# Changing an antibody Fv against a Methylobacterium PilZ domain-containing protein

Target, a PilZ domain-containing protein from an unclassified Methylobacterium: MTERRNLPRKRVLKAAKIIFSHGGSVMDCTVRNVSNAGAKLTLPSSVGVPETFTLVIEADGTQHACKLIRRESEAVGVQFVSSLT

Starting Fv, with heavy (HC) and light (LC) chains each numbered sequentially: VH: DVQLQESGPSLVKPSQTLSLTCSVTGDLISSDFWSWIRKFPGNRLEYMGYVDDGGNTEYNPSLKSRISITRDTSKNQYYLDLNSVTTEDTATYYCANEDLDYWGQGTLVTVSA VL: DIVLTQSPATLSVTPGNSVSLSCRASQSVSFALHWYQQKSHESPRLLIKAAKTRHSGIPSRFSGSGSGTDFTLSINSVETEDFGMYFCQQIDDGNDTFGGGTKLEIK

Predicted starting complex, target first:
């Protein structure tokens, strides 16, 4: 059986920030799992998380350009993209 | 709510493969990560590994040579295989979700000749 | 491997008194630490996630503090249902480790 598998996802617990509106808006979140292609982020409410944003992982300053692909009440799934436009 | 239940043999002989099933209800196994944890006599807990929402696995390095975690999305079950067991593998085995906030009831597996 | 050392191994307390349980990590785990309760013949119960966040449905008498290497679980006014084992856990992908536990027992 040939299938396209998702990339492996690492279990993590990392503080991060969702940054949008050219840096004018910031939301706190936690990265719960991550791969080379995307992540699951948790936060108190997903209301107000925009379609695209920059994710900054606080411990090492790693940044990802993100596209929102799934929204739950206290979590979002994101895809990492090459650049935001 | 999510419910998990372990099943499998309670007695396994040394050198055999320990095989357990976790049956999940209340959520799809394709939507979360699913873990195996064990508790030895003397109250020591060990995280064994997980299968992610895409079917990929990560294992505790101490077990990596003899552990396999698999799943069957059509049955909403995931499995533990632990090869070449010894009496030191006697423990209560738990299945749990990613956040470890839903646990099975646990099943005691004794490895004895 | 990150070693989590819990102390004391056993803590005897009269109901109504408050206690603090310690978990010390051999190296920094930032806030990536959970606390569990396990009573006899039961599965572990998540109490505190991410060092400080009380899990849904956990009574307010439970609280967590600390970061890095030193963590504390506090139980204000212990109740009879609180007796049992308490474990800390650090999250490290597939290489999580647990502390050795603290037994909370009636004095």
């Amino acid at each position: 059986m040939t299938e396209r598998r998702n990339l492996p996802r690492k279990r993590v617990l990392k503080a991060a920030k969702i940054i949008f509106s050219h840096g004018g808006s910031v939301m706190d979140c936690t990265v719960r799992n991550v791969s080379n292609a995307g992540a699951k982020l948790t936060l108190p409410s997903s209301v107000g998380v925009p379609e695209t944003f920059t994710l900054v992982i606080e411990a090492d300053g790693t940044q990802h350009a993100c596209k929102l692909i799934r929204r739950e009440s206290e979590a979002v799934g994101v895809q990492f993209v090459s650049s935001l436009t | 709510d999510v419910q998990l239940q372990e099943s499998g043999p309670s007695l396994v002989k040394p050198s055999q493969t320990l095989s357990l099933t976790c049956s999940v209800t209340g959520d799809l196994i394709s939507s979360d990560f699913w873990s195996w944890i064990r508790k030895f006599p003397g109250n020591r807990l060990e995280y064994m590994g997980y299968v992610d929402d895409g079917g990929n696995t990560e294992y505790n390095p101490s077990l990596k040579s003899r552990i396999s975690i698999t799943r069957d999305t059509s049955k909403n079950q995931y499995y533990l295989d632990l090869n070449s067991v010894t009496t030191e593998d006697t423990a209560t085995y738990y299945c749990a979700n990613e956040d470890l906030d839903y646990w099975g009831q646990g099943t005691l597996v004794t490895v004895s000749a | 491997d990150i070693v989590l050392t819990q102390s004391p191994a056993t803590l005897s307390v009269t109901p109504g008194n408050s206690v603090s349980l310690s978990c010390r990590a051999s190296q920094s785990v930032s806030f990536a630490l959970h606390w569990y309760q396990q009573k006899s013949h039961e599965s572990p119960r998540l109490l505190i996630k991410a060092a400080k966040t009380r899990h849904s449905g956990i009574p307010s008498r439970f609280s967590g503090s600390g970061s890095g290497t030193d963590f504390t679980l506090s139980i204000n006014s212990v109740e009879t249902e609180d007796f049992g084992m308490y474990f800390c856990q650090q999250i490290d992908d597939g290489n999580d480790t647990f502390g050795g536990g603290t037994k909370l027992e009636i004095k």

All structures and binding effects described here were computed, and none is an experimental finding.

## Design 1: HC D to K at position 53; LC F to H at position 31 and D to F at position 96

The predicted effect on affinity was strongly detrimental. In the starting Fv, the first template, HC D53 grazed target R9, LC F31 lay against target L13, K14 and A15, and LC D96 formed a salt bridge with target R11. The new design had no reliable pose. Removing acids and adding a lysine plausibly suited this basic stretch poorly.

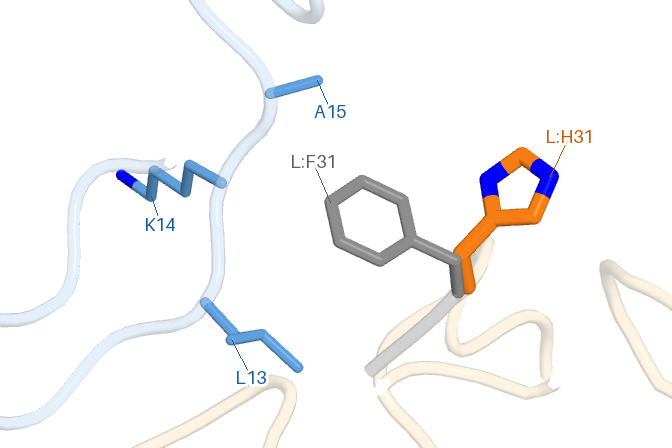
LC F to H at position 31, overlaid on the template's pose near target L13, K14 and A15, with the old side chain gray, the new orange and the target blue. The close-ups each come from a single predicted structure, whose polar contacts are dashed; the text follows the consensus of the predictions, so the two can differ.

## Design 2: HC Y to I at position 50; LC I to V at position 91

This pair was evaluated for binding, and the prediction was very unfavorable. HC Y50, in CDR-H2, had rested against target R11 and hydrogen-bonded to the backbone of R9 and R11, which an isoleucine side chain cannot do. LC I91 had only brushed target R11 and V12. No dependable pose emerged, so blaming the lost tyrosine is an inference.

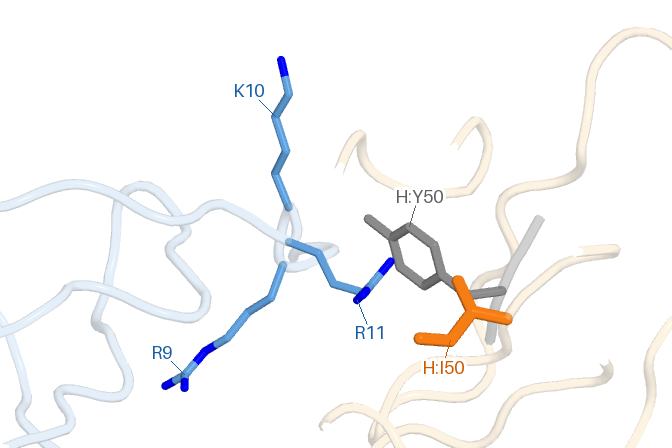
HC Y to I at position 50, with target R9, K10 and R11.

## Design 3: HC E to D at position 98, D to W at position 99 and L to F at position 100

Predicted affinity diminished versus the template. In CDR-H3, E98 had hydrogen-bonded to target N33 and paired with K40, whereas the shorter D98 paired with target R32. HC W99 exchanged a salt bridge to R32 for packing against R32 and L13, and HC F100 leaned on target R11. The added packing apparently did not repay the lost polar contacts, which included LC D93's hydrogen bonds to R11.

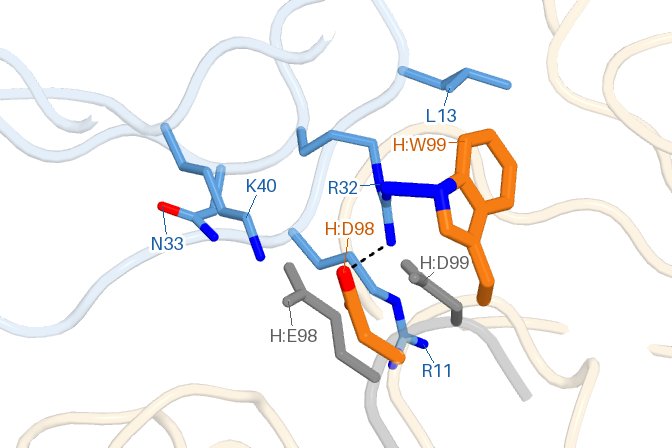
HC E to D at position 98 and D to W at position 99, with target R32, N33 and K40.

## Design 4: HC D to E at position 52; LC H to E at position 55

This design behaved as a weaker binder in the model. HC E52 kept the aspartate's hydrogen bond to the backbone of target R9, and LC position 55, in CDR-L2, made no lasting target contact before or after. The contacts did not explain the decline.

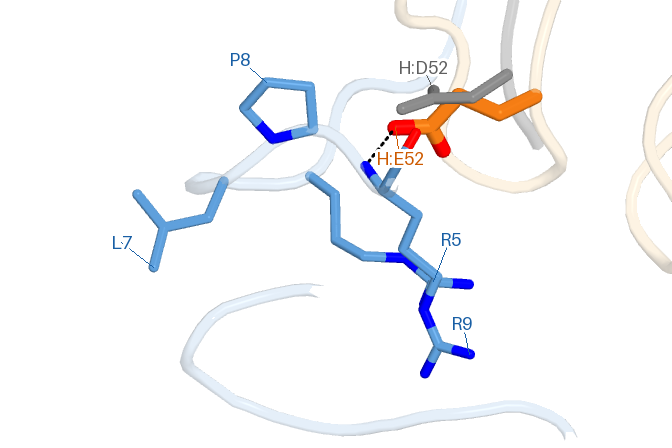
HC D to E at position 52, with target P8 and R9.

## Design 5: HC D to E at position 52; LC I to F at position 91

These changes appeared to impair predicted binding. HC E52 again held the backbone of target R9. In CDR-L3, F91 pressed against target R11 and V12 and made a backbone hydrogen bond with L13. However, the pose shifted, and LC F31 lost target L13 and K14. The bulkier ring may have gained contacts at its neighbors' expense.

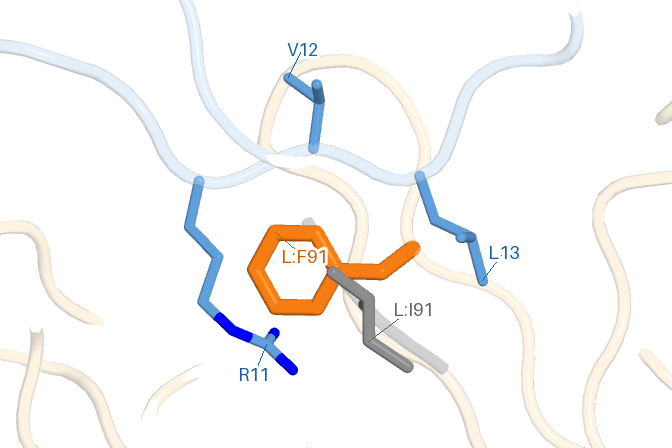
LC I to F at position 91, with target R11, V12 and L13.

## Design 6: HC E to F at position 98; LC I to L at position 91

The computed effect on affinity was detrimental. HC F98 lay against target R11 and R32 and bonded to R11 through its backbone, but gave up N33 and K40. LC L91 settled against target L13. A ring can cover an arginine's flat surface, but it cannot replace a carboxylate's pairing with lysine, which may have mattered more.

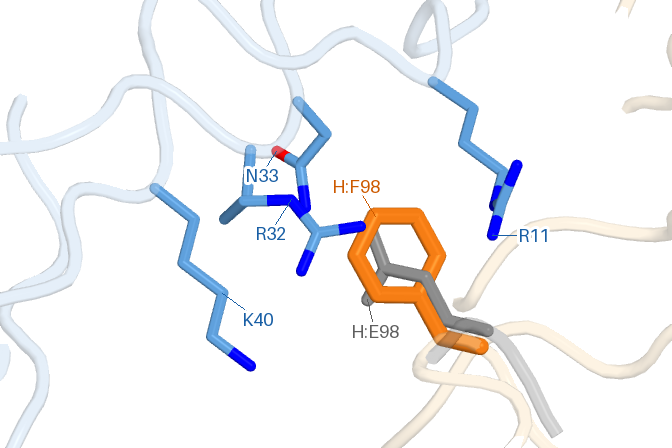
HC E to F at position 98, with target R11, R32, N33 and K40.

## Design 7: HC S to R at position 31; LC D to S at position 93

The prediction for this pair was favorable, and it became the template. HC position 31, in CDR-H1, had no persistent target contact with either residue. LC S93 lost the aspartate's side-chain bond to the backbone of target R11, but kept its own backbone bonds to R11 and its packing against K10. LC I91 moved closer to R11. The main chain at LC position 93 may thus have mattered more than the charge, although neither change was tested alone.

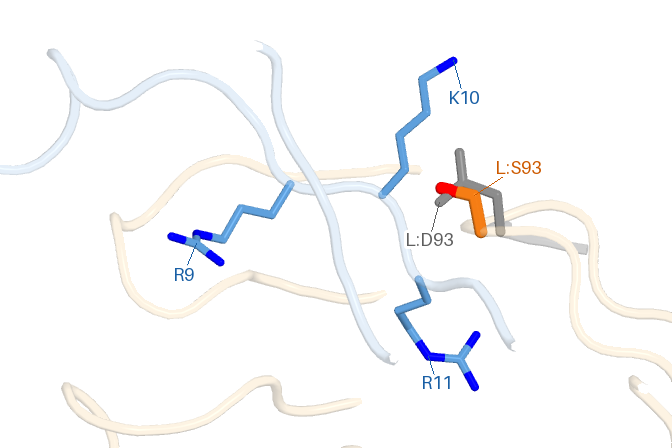
LC D to S at position 93, with target K10 and R11.

## Design 8: HC F to Y at position 33 and G to T at position 54; LC S to N at position 93

Predicted affinity fell far below the template's. HC F33 had nestled against target R9, R11 and N33, HC G54 had skimmed target N6, and LC S93 had held target R11. All three replacements were larger, so crowding was possible, but without a trustworthy pose the cause remained open.

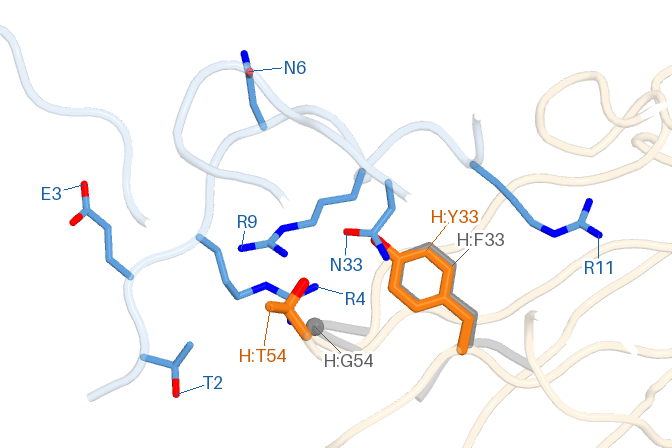
HC F to Y at position 33 and G to T at position 54, with target N6, R9, R11 and N33.

## Design 9: HC E to D at position 98; LC D to G at position 96

This design was modelled as a severely compromised binder. LC G96 had no side chain to pair with target R11. HC D98 formed salt bridges with target R11 and R32 but again left N33 and K40, while LC S93 lost its backbone bonds to R11. Supplying an acid from another loop apparently could not replace the original arrangement.

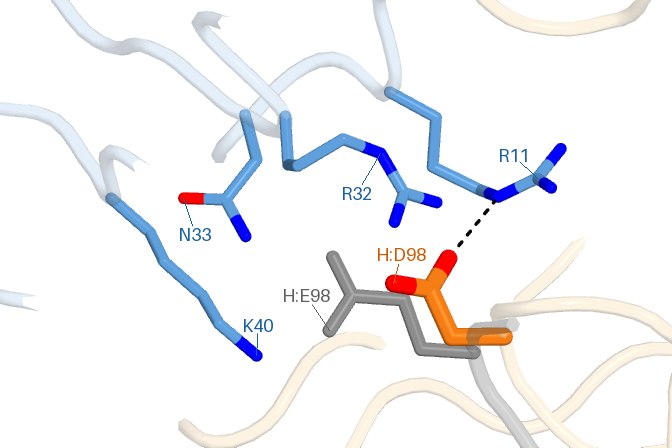
HC E to D at position 98, with target R11, R32, N33 and K40.

## Design 10: LC S to G at position 30, F to I at position 31 and L to V at position 33

These CDR-L1 changes appeared to improve predicted binding and were carried forward. LC F31 had spread across target L13, K14, A15 and T30, whereas I31 touched only A15. LC position 30 stayed clear of the target, and position 33 still just grazed L13. Meanwhile, LC A50 and I91 gained packing against target L13. Smaller side chains may have let the light chain settle around that leucine.

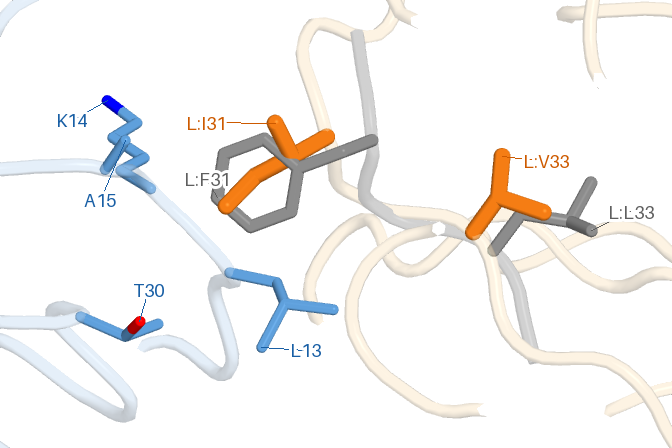
LC F to I at position 31 and L to V at position 33, with target L13, K14, A15 and T30.

## Design 11: HC E to T at position 98; LC I to V at position 31 and S to D at position 93

The expected effect on affinity was strongly detrimental. HC T98, short and uncharged, lost target N33 and K40 and only skimmed R11 and R32. LC V31 loosened the contact with target A15. LC D93 restored its side-chain bond to the backbone of target R11 and its packing against K10, which seemingly could not offset those losses.

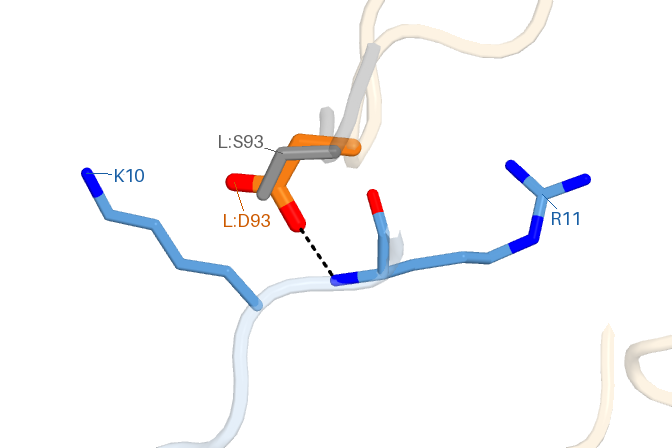
LC S to D at position 93, with target K10 and R11.

## Design 12: HC D to I at position 52 and N to Y at position 56; LC D to E at position 92

The computed verdict on this combination was very unfavorable. HC D52 and N56 had hydrogen-bonded to the backbone of target R9 and N6, respectively, while their replacements merely rested against P8. LC position 92 remained marginal. HC Y50 also lost its bond to target R9, and LC S93 its bonds to R11. The target loop's exposed backbone probably needed polar partners more than hydrophobic cover.

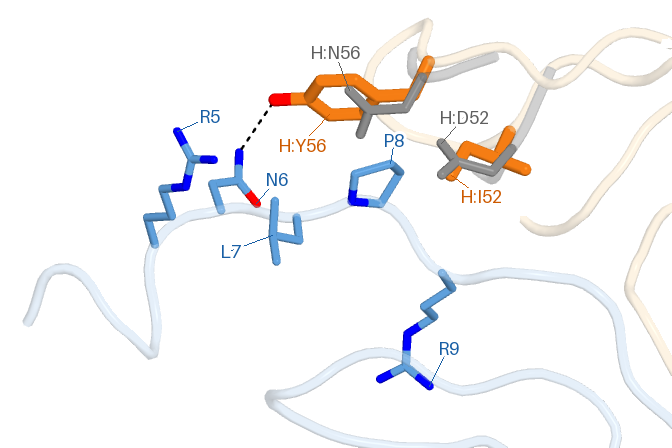
HC D to I at position 52 and N to Y at position 56, with target N6, P8 and R9.

## Design 13: HC Y to W at position 50 and G to V at position 55

Modelled affinity dropped sharply from the template's. HC W50 lay against target R9 and R11 without the tyrosine's hydrogen bonds, and HC V55, like the glycine, made no stable contact. The pose moved, separating HC D52 from target R9 and HC N56 from P8. Alongside design 2, this suggested that the tyrosine hydroxyl mattered, although replacing a loop glycine could also have distorted CDR-H2.

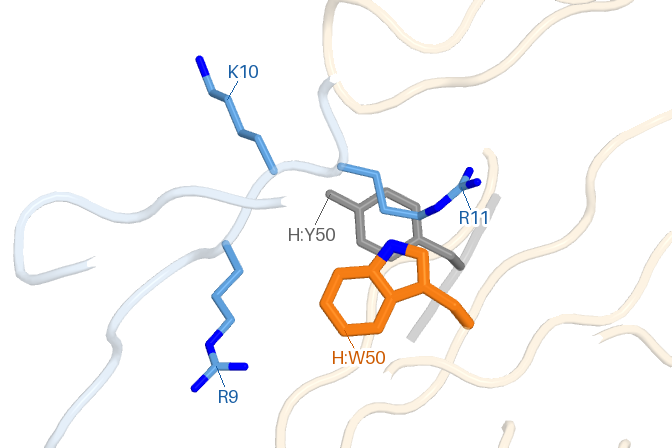
HC Y to W at position 50, with target R9, K10 and R11.

## Design 14: LC I to L at position 91 and D to H at position 96

This design behaved as a much poorer binder in the model. LC I91 had spanned target R11, V12 and L13, but L91 retained only L13. LC H96 touched R11 and bonded to its backbone without forming the salt bridge, and LC S93 again let go of R11. A largely neutral histidine was probably a poor substitute for an acid beside this arginine.

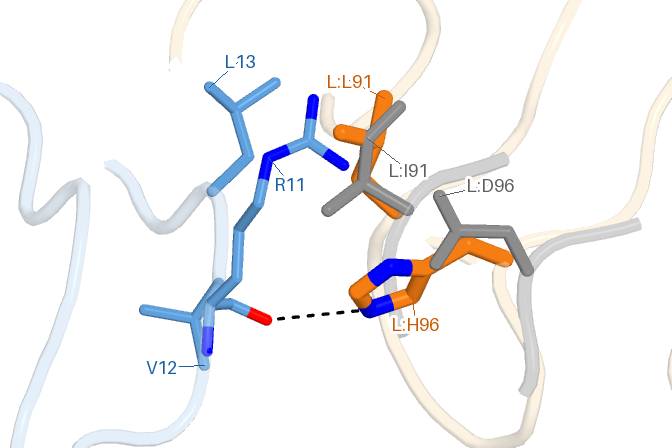
LC I to L at position 91 and D to H at position 96, with target R11, V12 and L13.

## Design 15: HC N to D at position 56 and E to P at position 58; LC A to L at position 32

These changes appeared to impair predicted binding severely. The pose shifted, and none of the new residues held the target. HC position 56 lost target N6 and P8, HC position 58 its faint contact with K10, and LC position 32 its packing against L13. Leucine may have been too large for the alanine's place, or proline may have disturbed CDR-H2.

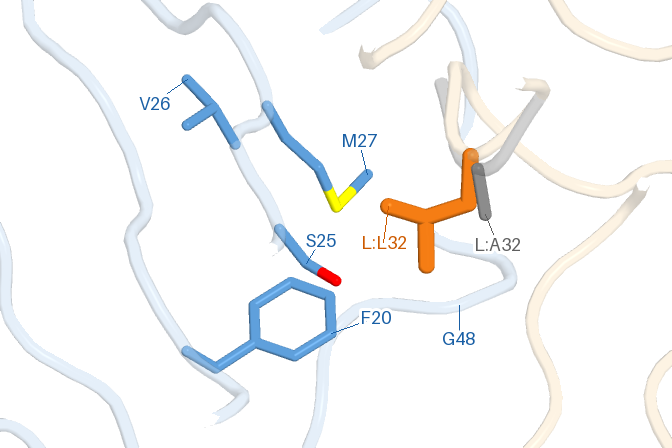
LC A to L at position 32, with the old binder overlaid on the new pose near target F20, V26 and M27.

## Design 16: HC E to L at position 98; LC I to D at position 31

The predicted effect on affinity was highly detrimental. HC L98 leaned on target R11 but, like every earlier replacement there, abandoned N33 and K40. LC D31 lost target A15 and only brushed L13. The pair removed a charge from a polar site and added one at a hydrophobic site, and both probably hurt.

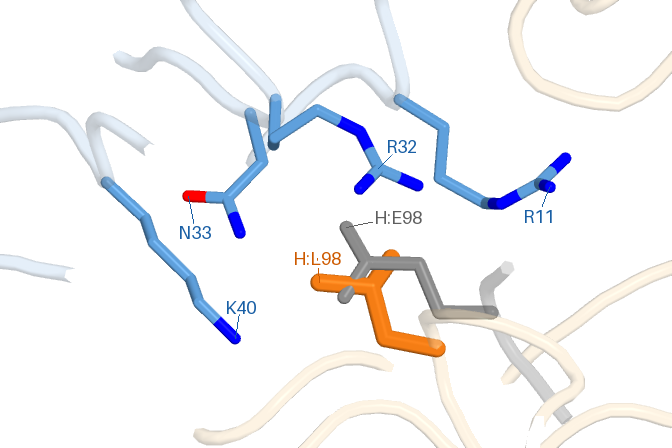
HC E to L at position 98, with target R11, R32, N33 and K40.

## Design 17: HC F to I at position 33 and E to I at position 58; LC I to L at position 91

The modelled result for this set was unfavorable. HC I33 kept target R11 and N33 but lost R9, while HC I58 picked up P8. LC L91 again retained only target L13, and LC I31 and S93 lost their hold on A15 and R11, respectively. The phenylalanine's broad ring and the isoleucine's branching at LC position 91 may both have fitted better.

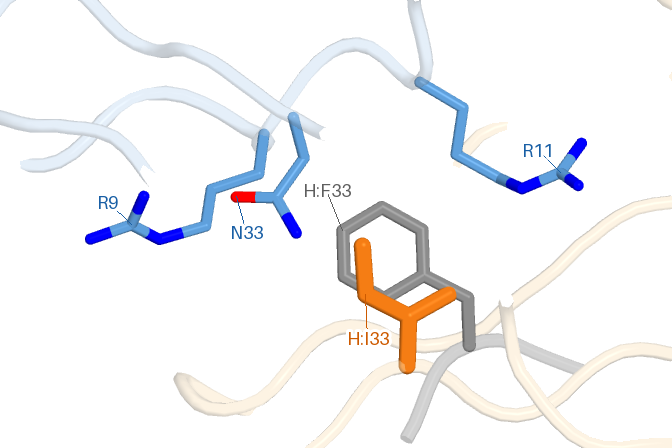
HC F to I at position 33, with target R9, R11 and N33.

## Design 18: LC H to E at position 34, R to L at position 54 and N to K at position 95

Predicted affinity improved over the template, and these changes were kept. LC E34 lay against target L13 as the histidine had, and LC positions 54 and 95 remained out of contact. HC E98 gained packing against target R11 and R32 and a backbone bond to R11. HC Y47 and LC S93 each lost a hydrogen bond to R11, and LC A50 left L13. The benefit seemed indirect and could not be assigned to one change.

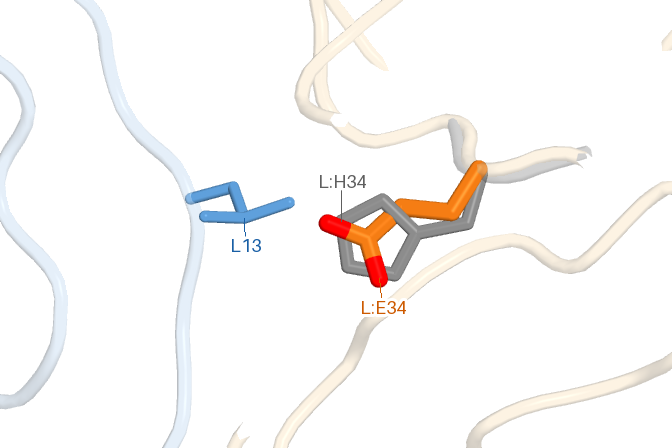
LC H to E at position 34, with target L13.

## What the predictions favor for this target

Design 18 was the best overall, combining its changes with those of designs 7 and 10. It had a confidently modelled interface and was predicted to bind far better than the starting Fv.

Final sequence: VH: DVQLQESGPSLVKPSQTLSLTCSVTGDLISRDFWSWIRKFPGNRLEYMGYVDDGGNTEYNPSLKSRISITRDTSKNQYYLDLNSVTTEDTATYYCANEDLDYWGQGTLVTVSA VL: DIVLTQSPATLSVTPGNSVSLSCRASQSVGIAVEWYQQKSHESPRLLIKAAKTLHSGIPSRFSGSGSGTDFTLSINSVETEDFGMYFCQQIDSGKDTFGGGTKLEIK

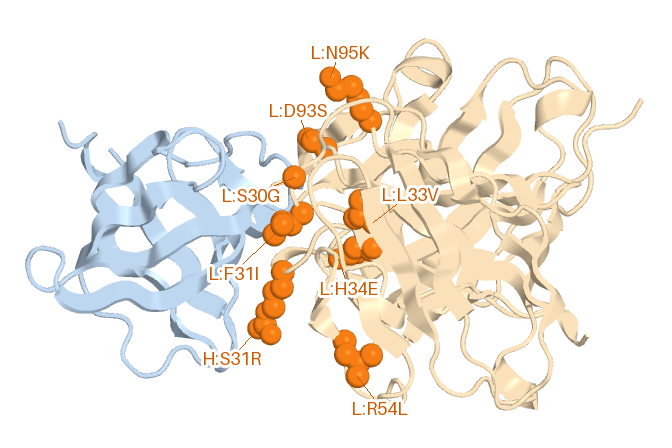
The final complex, with the target pale blue, the binder pale orange and the changed side chains as orange spheres.

Because changes always came in groups, preferences at single positions remain inferences.

The predictions favored well-placed acids facing the target's basic residues: LC D96 for R11, HC D99 for R32, HC E58 for K10, and HC E98 for R32, K40 and the neighboring N33. Glutamate's length seemed important at HC position 98, since even aspartate failed to reach N33 and K40.

Along the target loop from N6 to R11, they favored hydrogen-bonding side chains at HC Y50, D52 and N56, aromatic packing from HC F33 and Y47, and a small LC S93 bonding through its backbone. Around target V12, L13 and A15, they favored compact hydrophobic residues at LC I31, A32 and I91.

The predictions disfavored removing the acids at HC position 98 and LC position 96, trading CDR-H2 hydrogen bonds for hydrophobic bulk, and enlarging LC positions 32 and 91. Every design predicted to improve had left CDR-H2, CDR-H3 and LC D96 intact and changed the residues around them.